The binder covers a largely helical surface of the putative exodeoxyribonuclease VII small subunit from Pseudomonas, where nonpolar side chains lie beside exposed glutamates.

The target sequence is MSSDVRATYEENAAFIKATVERLERGEVSIDELESIAAQMSQSFQFCQDRLAKTRQVVAETMKQAAPASDC

The starting binder, a nanobody, is QVQLQESGGGLVQPGGSLRLSCAASGDLSSLIMAGWYRQSPGKQRELVATILNEGFVIHVYSVKGRFTISRENAKNAWYLQMNSLKPEDTGVYYCHAAFSGSRSSWGQGTQVTVSS

Co-folded model of the target and the binder:
Amino acid sequence: MSSDVRATYEENAAFIKATVERLERGEVSIDELESIAAQMSQSFQFCQDRLAKTRQVVAETMKQAAPASDC
Amino acid sequence: QVQLQESGGGLVQPGGSLRLSCAASGDLSSLIMAGWYRQSPGKQRELVATILNEGFVIHVYSVKGRFTISRENAKNAWYLQMNSLKPEDTGVYYCHAAFSGSRSSWGQGTQVTVSS
């Protein structure tokens, strides 16, 4: 298939971390820049989407787990 | 067709500050990254700082703690606040935008000179 998409939060977070380190060291050439930008955006979006879903699940669980309770 | 225009460059003494501005015109809906590059005399153009459309900020180590990139979405602009400037920061500073579909735009550059 045309591209390997990083499938897990951990894989995408590791890619972001490694790519950030390359950028901070100045190790990304101008020729690579557009590809790197696209890949970083894709991985960042993946991670944000997973976090947003996790926040939704936690919020819904907390509503169900803590109705106005009698102690 | 995004056009970028830099402003804010100039001559400043070591230890001084400058604020660069990049104004963008055109369609930014596919923007991925917005940033600043510089080209020092005799060197290749290199990254200084960039901000992803999602808000994540990256500064190269040589400017970390001294420079701050920021973005103002309402004005289609991003900025580079440069503090504690050093002679090695001298160069032409270019704003840059990368878009989906492997497209990018560059400004024409603004000169920053740090010397006594």

Residues are numbered sequentially along each chain rather than by an antibody scheme. All structures and outcomes are computed, with each mutation's effect inferred from a prediction of the interface rather than measured. Each round mutates the binder and compares it with the reference, the best design so far.

The first round tests E54L+H59K in CDR2. Glu54 hydrogen-bonds to target Ser41 and lies against Phe44, while His59 grazes target Glu24. The variant is predicted to perform worse than the reference. It has no reliable pose, so the loss of the hydrogen bond is only a possible cause.

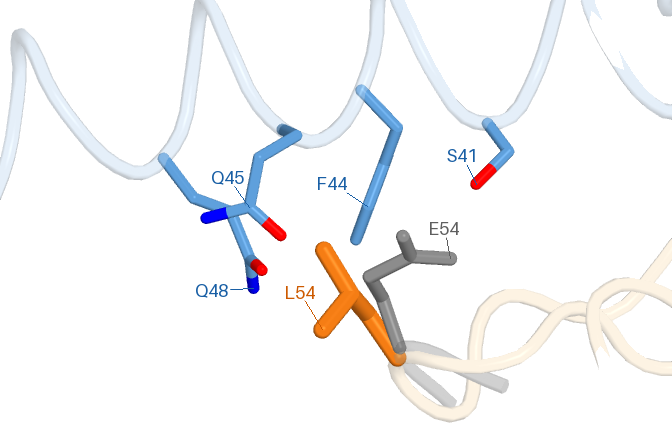
E54L, laid onto the earlier pose, is shown near target Ser41 and Phe44, with the old side chain gray, the new one orange and target residues blue. Throughout, dashed lines are the polar contacts of just the one model drawn; only those that persist from model to model count as bonds in the text.

Next, E54F+V57E+A98I+S104G changes Glu54 again, along with the noncontacting Val57 and two CDR3 residues: Ala98, which brushes target Ala37, and Ser104, which hydrogen-bonds to target Glu34. The model estimates that binding improves, and this becomes the reference. Phe54 meets target Phe44, Ile98 reaches Leu33, Glu34 and Ala37, and Gly104 keeps the backbone bond to Glu34. Glu57 makes no steady contact. Added nonpolar packing plausibly outweighs the lost polar bonds, though no single mutation can be credited.

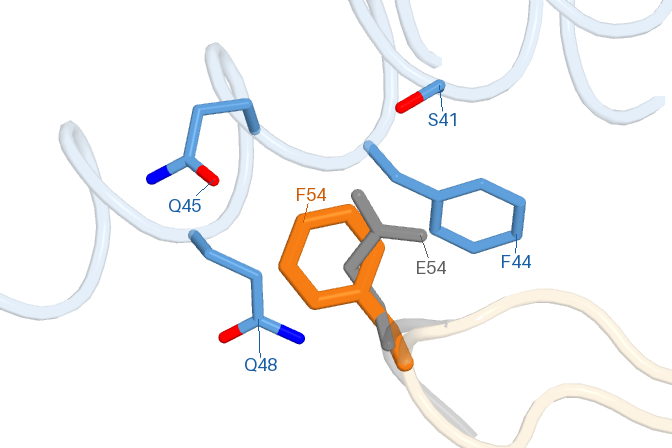
E54F is shown with target Ser41, Phe44, Gln45 and Gln48.

I98G+S102N removes the new isoleucine side chain and replaces a serine at the fringe of target Glu34. According to the prediction, the binder holds the target about as well as before, and the reference stays. Gly98 and Asn102 only skim Glu34, but binder His96 now hydrogen-bonds to it and binder Phe56 reaches target Ile16, perhaps in compensation.

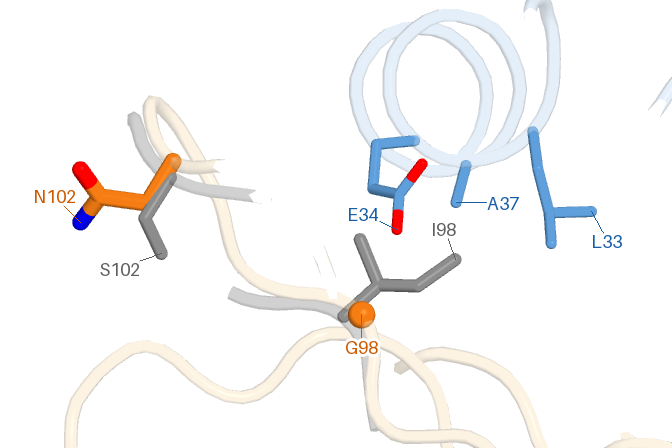
I98G+S102N is shown with target Leu33, Glu34 and Ala37.

A34M+F56L alters a CDR1 alanine with no steady contact and a CDR2 phenylalanine resting against target Val20 and Phe44. We would expect stronger binding, and both mutations are carried forward. Met34 remains out of contact, and Leu56 only brushes target Val20 and Met40. The contacts do not explain the gain.

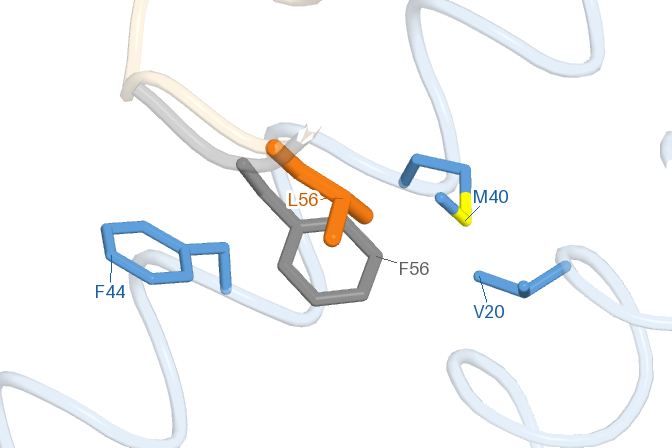
F56L is shown with target Val20, Met40 and Phe44.

H96W+I98W+G101Y puts three aromatics into CDR3, where His96 grazes target Leu33, Ile98 lies against Leu33 and Glu34, and Gly101 has no steady partner. The modelled variant performs far worse than the reference. Trp96 meets target Leu33, Trp98 meets Glu34 and Ala37, and Tyr101 finds no partner. The bulk may crowd the loop, or the loop may need its flexible glycine.

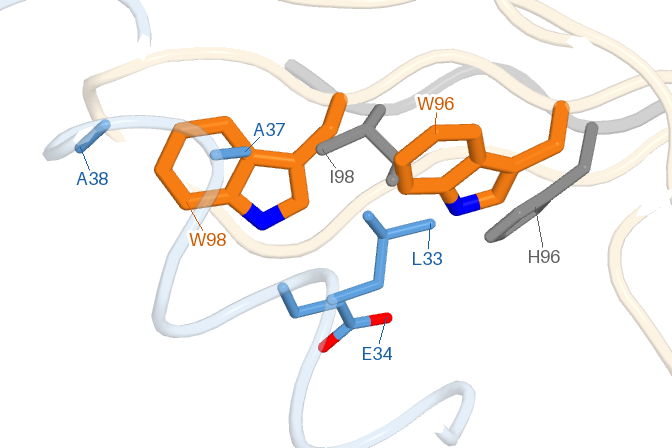
H96W and I98W are shown with target Leu33, Glu34, Ala37 and Ala38.

I58P+G101Y pairs the same glycine substitution with a change to Ile58, which sits against target Val20 and Leu23. The model estimates greatly diminished binding and cannot place the binder with confidence. Proline could distort the CDR2 strand and forfeit its packing, but Tyr101 is also suspect.

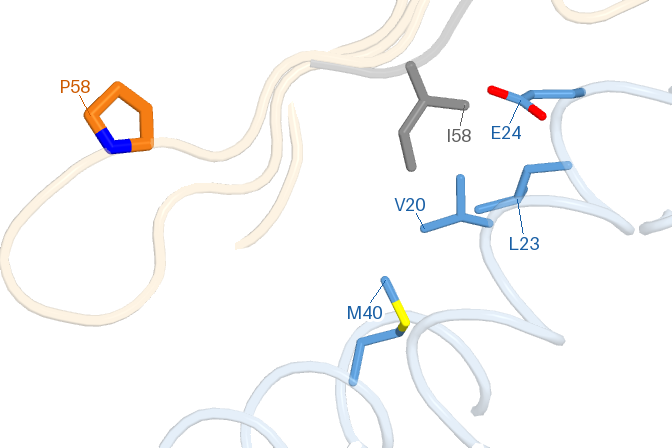
I58P, laid onto the earlier pose, is shown with target Val20, Leu23, Glu24 and Met40.

L52V+S102D shortens a CDR2 leucine resting on target Met40 and places an acid at the edge of target Glu34. The prediction makes this binder worse at holding the target. Val52 scarcely reaches Met40, and Asp102 stays close to Glu34, so weaker packing or charge repulsion could be responsible.

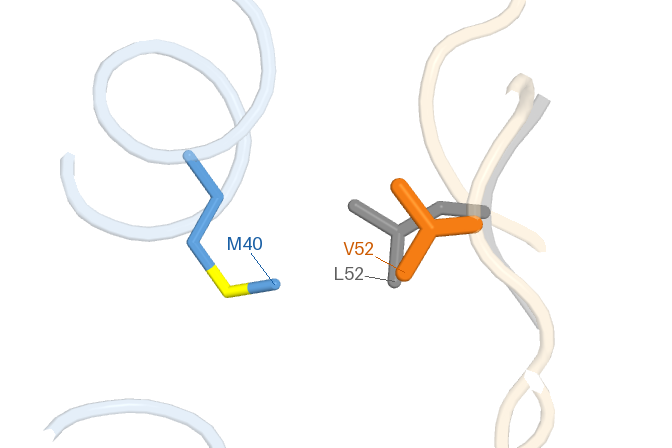
L52V is shown with target Met40.

L56V+I58Q+I98N+G101K trims the lightly engaged Leu56, replaces the noncontacting Gly101, and makes polar the isoleucines facing target Val20 and Leu23 and target Leu33 and Glu34. We would expect much weaker binding, and no dependable pose emerges. Amides probably suit these largely nonpolar patches poorly, although the four effects cannot be separated.

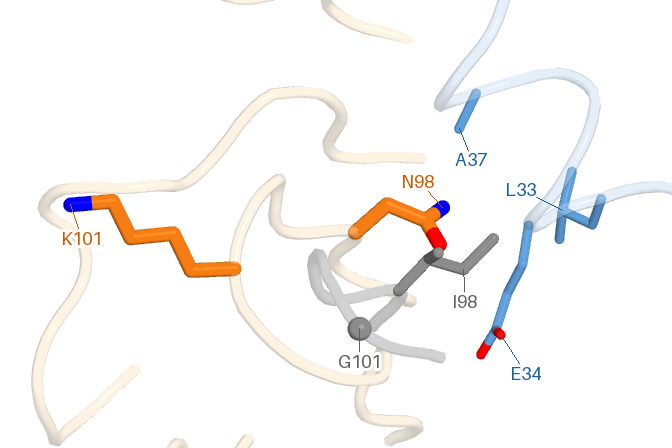
I98N and G101K are shown with target Leu33, Glu34 and Ala37.

F54P+I58L changes the residues covering target Phe44 and the Val20–Leu23 pair. Against the target, the variant is predicted to fall short of the reference. Pro54 still meets Phe44, but Leu58 trades Leu23 for Phe44, and binder Tyr61 loses its hydrogen bonds to target Glu24. The binder appears to shift, and contacts gained elsewhere seem not to repay the loss.

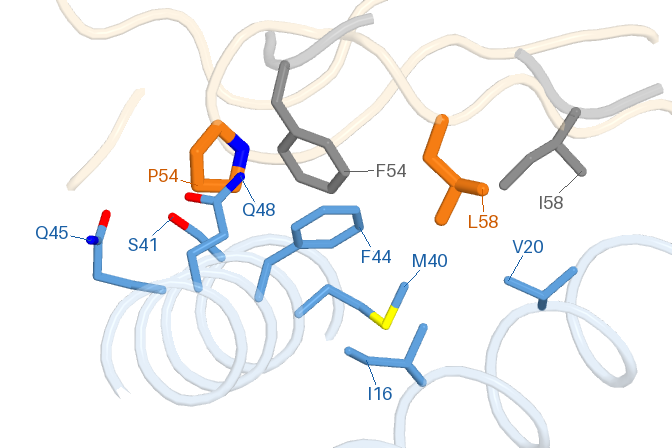
F54P+I58L is shown near target Val20, Met40 and Phe44, with the old binder laid onto the new pose.

I32V+H59K shortens a CDR1 isoleucine lying across target Ala37 and Ala38 and replaces the histidine bordering target Glu24. The model estimates little change in binding, leaving the reference in place. Val32 retains only Ala37, and Lys59 forms no salt bridge with Glu24. New contacts from binder Met33, Leu52 and Phe54 may offset the small loss.

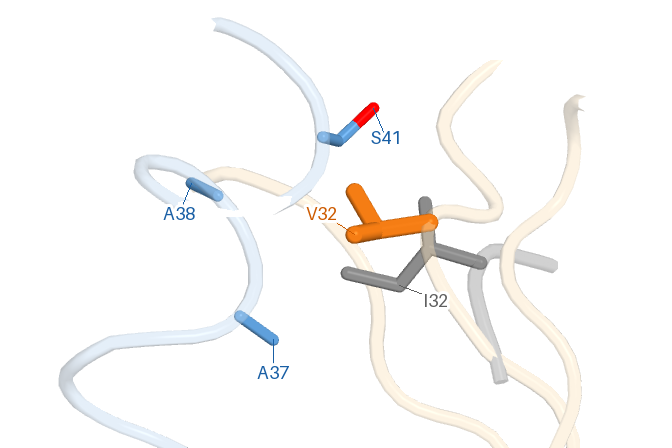
I32V is shown with target Ala37, Ala38 and Ser41.

L52F+I58G+H59N+S102H changes the leucine on target Met40, the isoleucine on Val20 and Leu23, and two residues marginal to Glu24 and Glu34. According to the prediction, the binder is far worse at holding the target. Phe52 spreads over target Leu23, Ala37 and Met40, but Gly58 gives up its nonpolar partners, and binder Val60 and Tyr61 loosen their hold on Glu24. Losing the side chain at 58 is the likeliest cause.

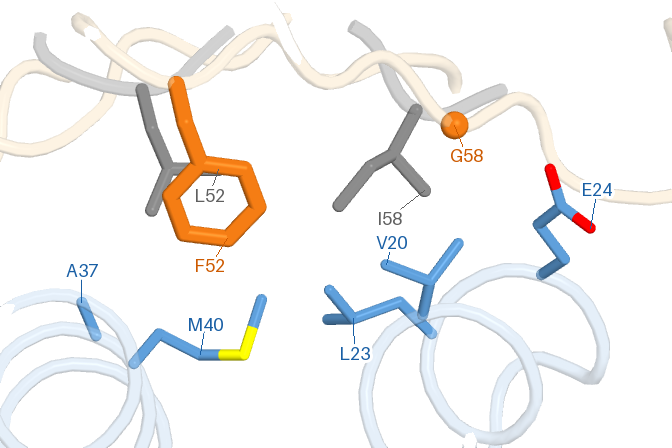
L52F and I58G are shown with target Val20, Leu23, Glu24, Ala37 and Met40.

F54I+L56Q+I98L+S102D replaces residues facing, in turn, target Phe44, the edge of Val20 and Met40, Leu33 and Glu34, and the rim of Glu34. Binding is expected to be weaker than the reference's. Ile54 and Gln56 both meet Phe44, and Leu98 covers Leu33, Glu34 and Ala37. With packing largely preserved, the lost ring or the acid near Glu34 may be to blame.

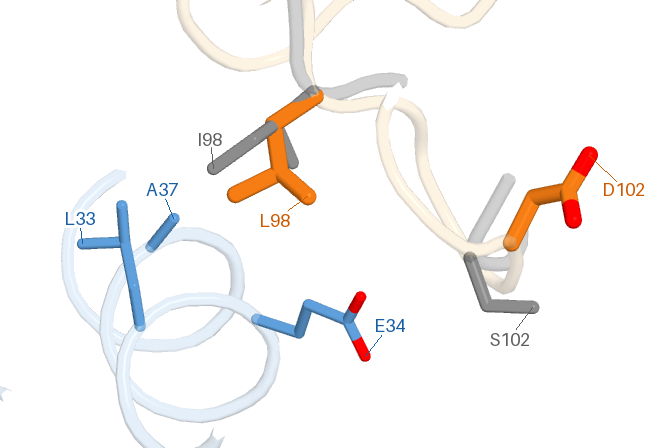
I98L and S102D are shown with target Leu33, Glu34 and Ala37.

F54M+I58G+S102N removes the ring beside target Phe44 and the side chain on Val20 and Leu23, and changes the serine near Glu34. The variant is predicted to perform far worse, with no trustworthy pose. Since Asn102 appeared in a neutral variant, suspicion falls on the CDR2 changes, especially Gly58.

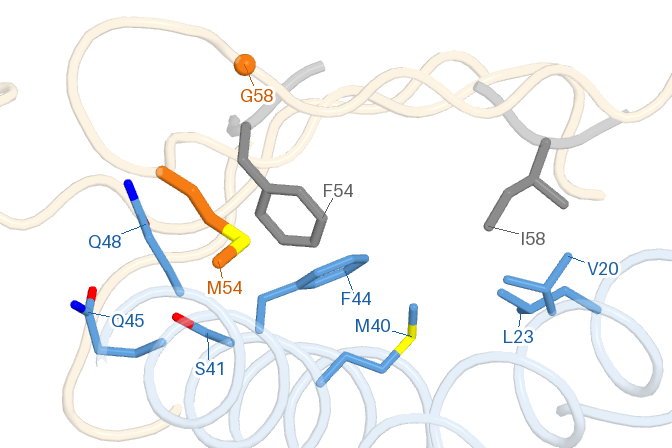
F54M and I58G are shown near target Val20, Leu23, Met40 and Phe44.

I32M+L52Q alters the residues over target Ala37 and Ala38 and over target Met40. The model estimates essentially unchanged binding, so the reference stands. Both replacements keep those partners, and binder Phe54 adds Met40 and Ser41. At position 52, reach may matter more than strict hydrophobicity.

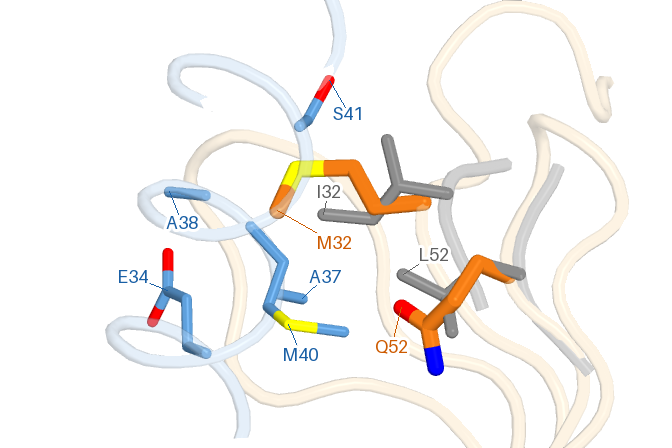
I32M+L52Q is shown near target Ala37, Ala38 and Met40.

I32V+H96W again shortens the isoleucine over the target alanines and enlarges the histidine next to target Leu33. The prediction indicates a poorer hold on the target. Val32 loses Ala38, while Trp96 presses against Leu33. Val32 was tolerated alongside Lys59, so the tryptophan is the likelier burden despite its closer contact.

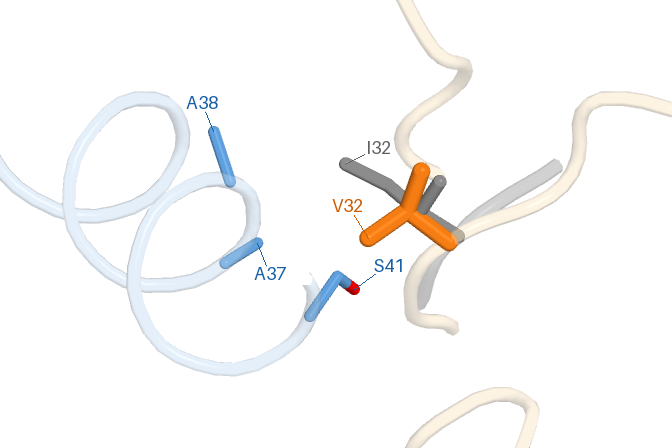
I32V is shown with target Ala37, Ala38 and Ser41.

I32L+L52F revisits the residues on target Ala37 and Ala38 and on Met40. We would expect stronger binding, and the variant becomes the reference. Leu32 keeps both alanines, Phe52 bridges target Leu23 and Met40, and binder Phe54 and Ile58 gain Met40 and Glu24, respectively. The ring plausibly fills space between the target helices, now with Ile58 intact beside it.

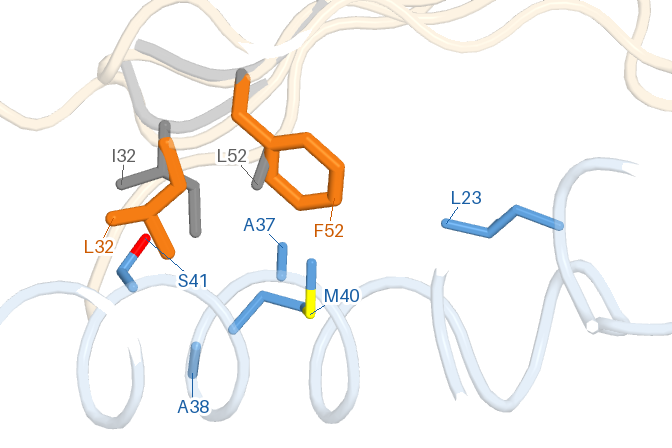
I32L+L52F is shown near target Leu23, Ala37, Ala38 and Met40.

L31A+N53G+I58V trims the noncontacting Leu31, an asparagine grazing target Ser41, and the isoleucine on target Val20, Leu23 and Glu24. The variant is predicted to outperform the reference and replaces it. Val58 keeps all three partners, while Ala31 and Gly53 have none. Binder Met33 and Phe52 reach target Ile36 and His96 settles against Leu33, although Leu32 loses Ala38. Smaller side chains may let the binder seat more closely.

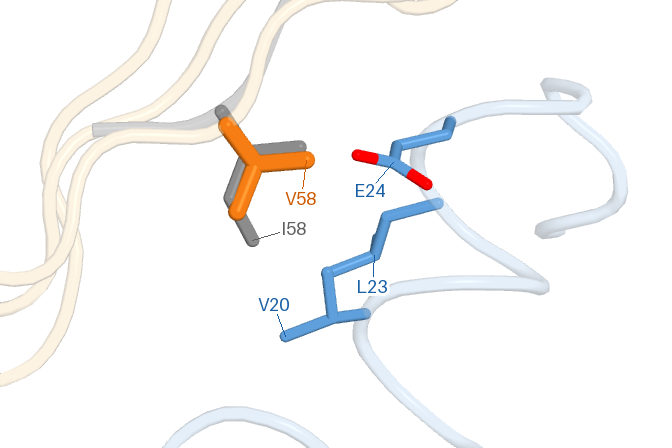
I58V is shown with target Val20, Leu23 and Glu24.

F52V+F54Y changes the rings covering target Leu23, Ile36 and Met40 and target Met40, Ser41 and Phe44. The model estimates diminished binding. Val52 meets Met40 and Phe44 but loses Leu23 and Ile36, while Tyr54 contacts target Gln48 instead of its former partners. Both changes seem to thin the nonpolar core.

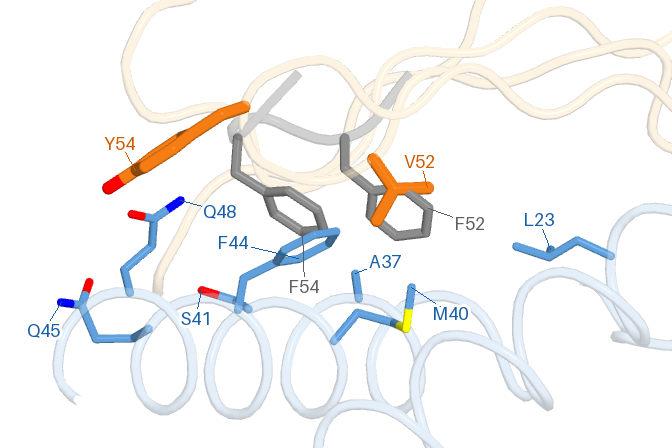
F52V+F54Y is shown near target Leu23, Met40, Phe44 and Gln48.

The best design overall is therefore the reference established by L31A+N53G+I58V, which has a confidently modelled interface and is predicted to bind far better than the start.

Its sequence is QVQLQESGGGLVQPGGSLRLSCAASGDLSSALMMGWYRQSPGKQRELVATIFGFGLEVHVYSVKGRFTISRENAKNAWYLQMNSLKPEDTGVYYCHAIFSGSRGSWGQGTQVTVSS

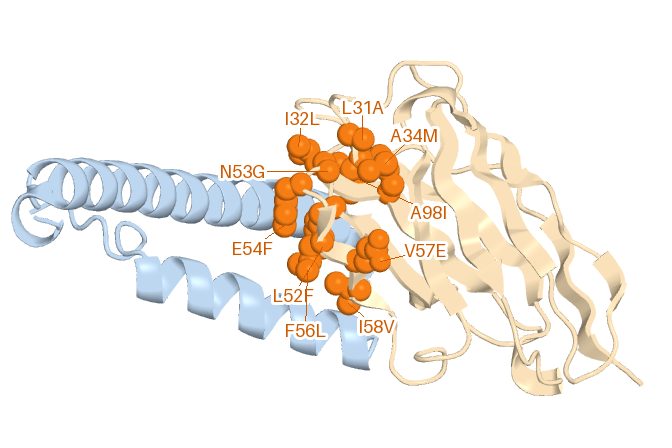
The final complex is shown with the target pale blue, the binder pale orange and side chains that differ from the start as orange spheres.

For this target, the predictions favor nonpolar coverage from CDR2: phenylalanine at binder position 52 across target Leu23, Ile36 and Met40, phenylalanine at 54 beside Phe44, and valine or isoleucine at 58 on Val20 and Leu23. Medium-sized nonpolar residues at binder positions 32, 33 and 98 suit the area around target Ala37, though 32 and 98 tolerate some variation. Binder framework residues Tyr37, Arg45, Leu47 and Trp106 cover target Leu33, Ile30 and Leu23. Polar anchors complete the interface, with binder Tyr61 and Lys64 engaging target Glu24 and the backbone at 104 bonding to Glu34.

The predictions disfavor glycine, proline or glutamine at binder position 58, valine at 52, tryptophan at 96, aspartate at 102 and large replacements for Gly101. Because each was tested alongside other mutations, these remain inferences about the individual residues.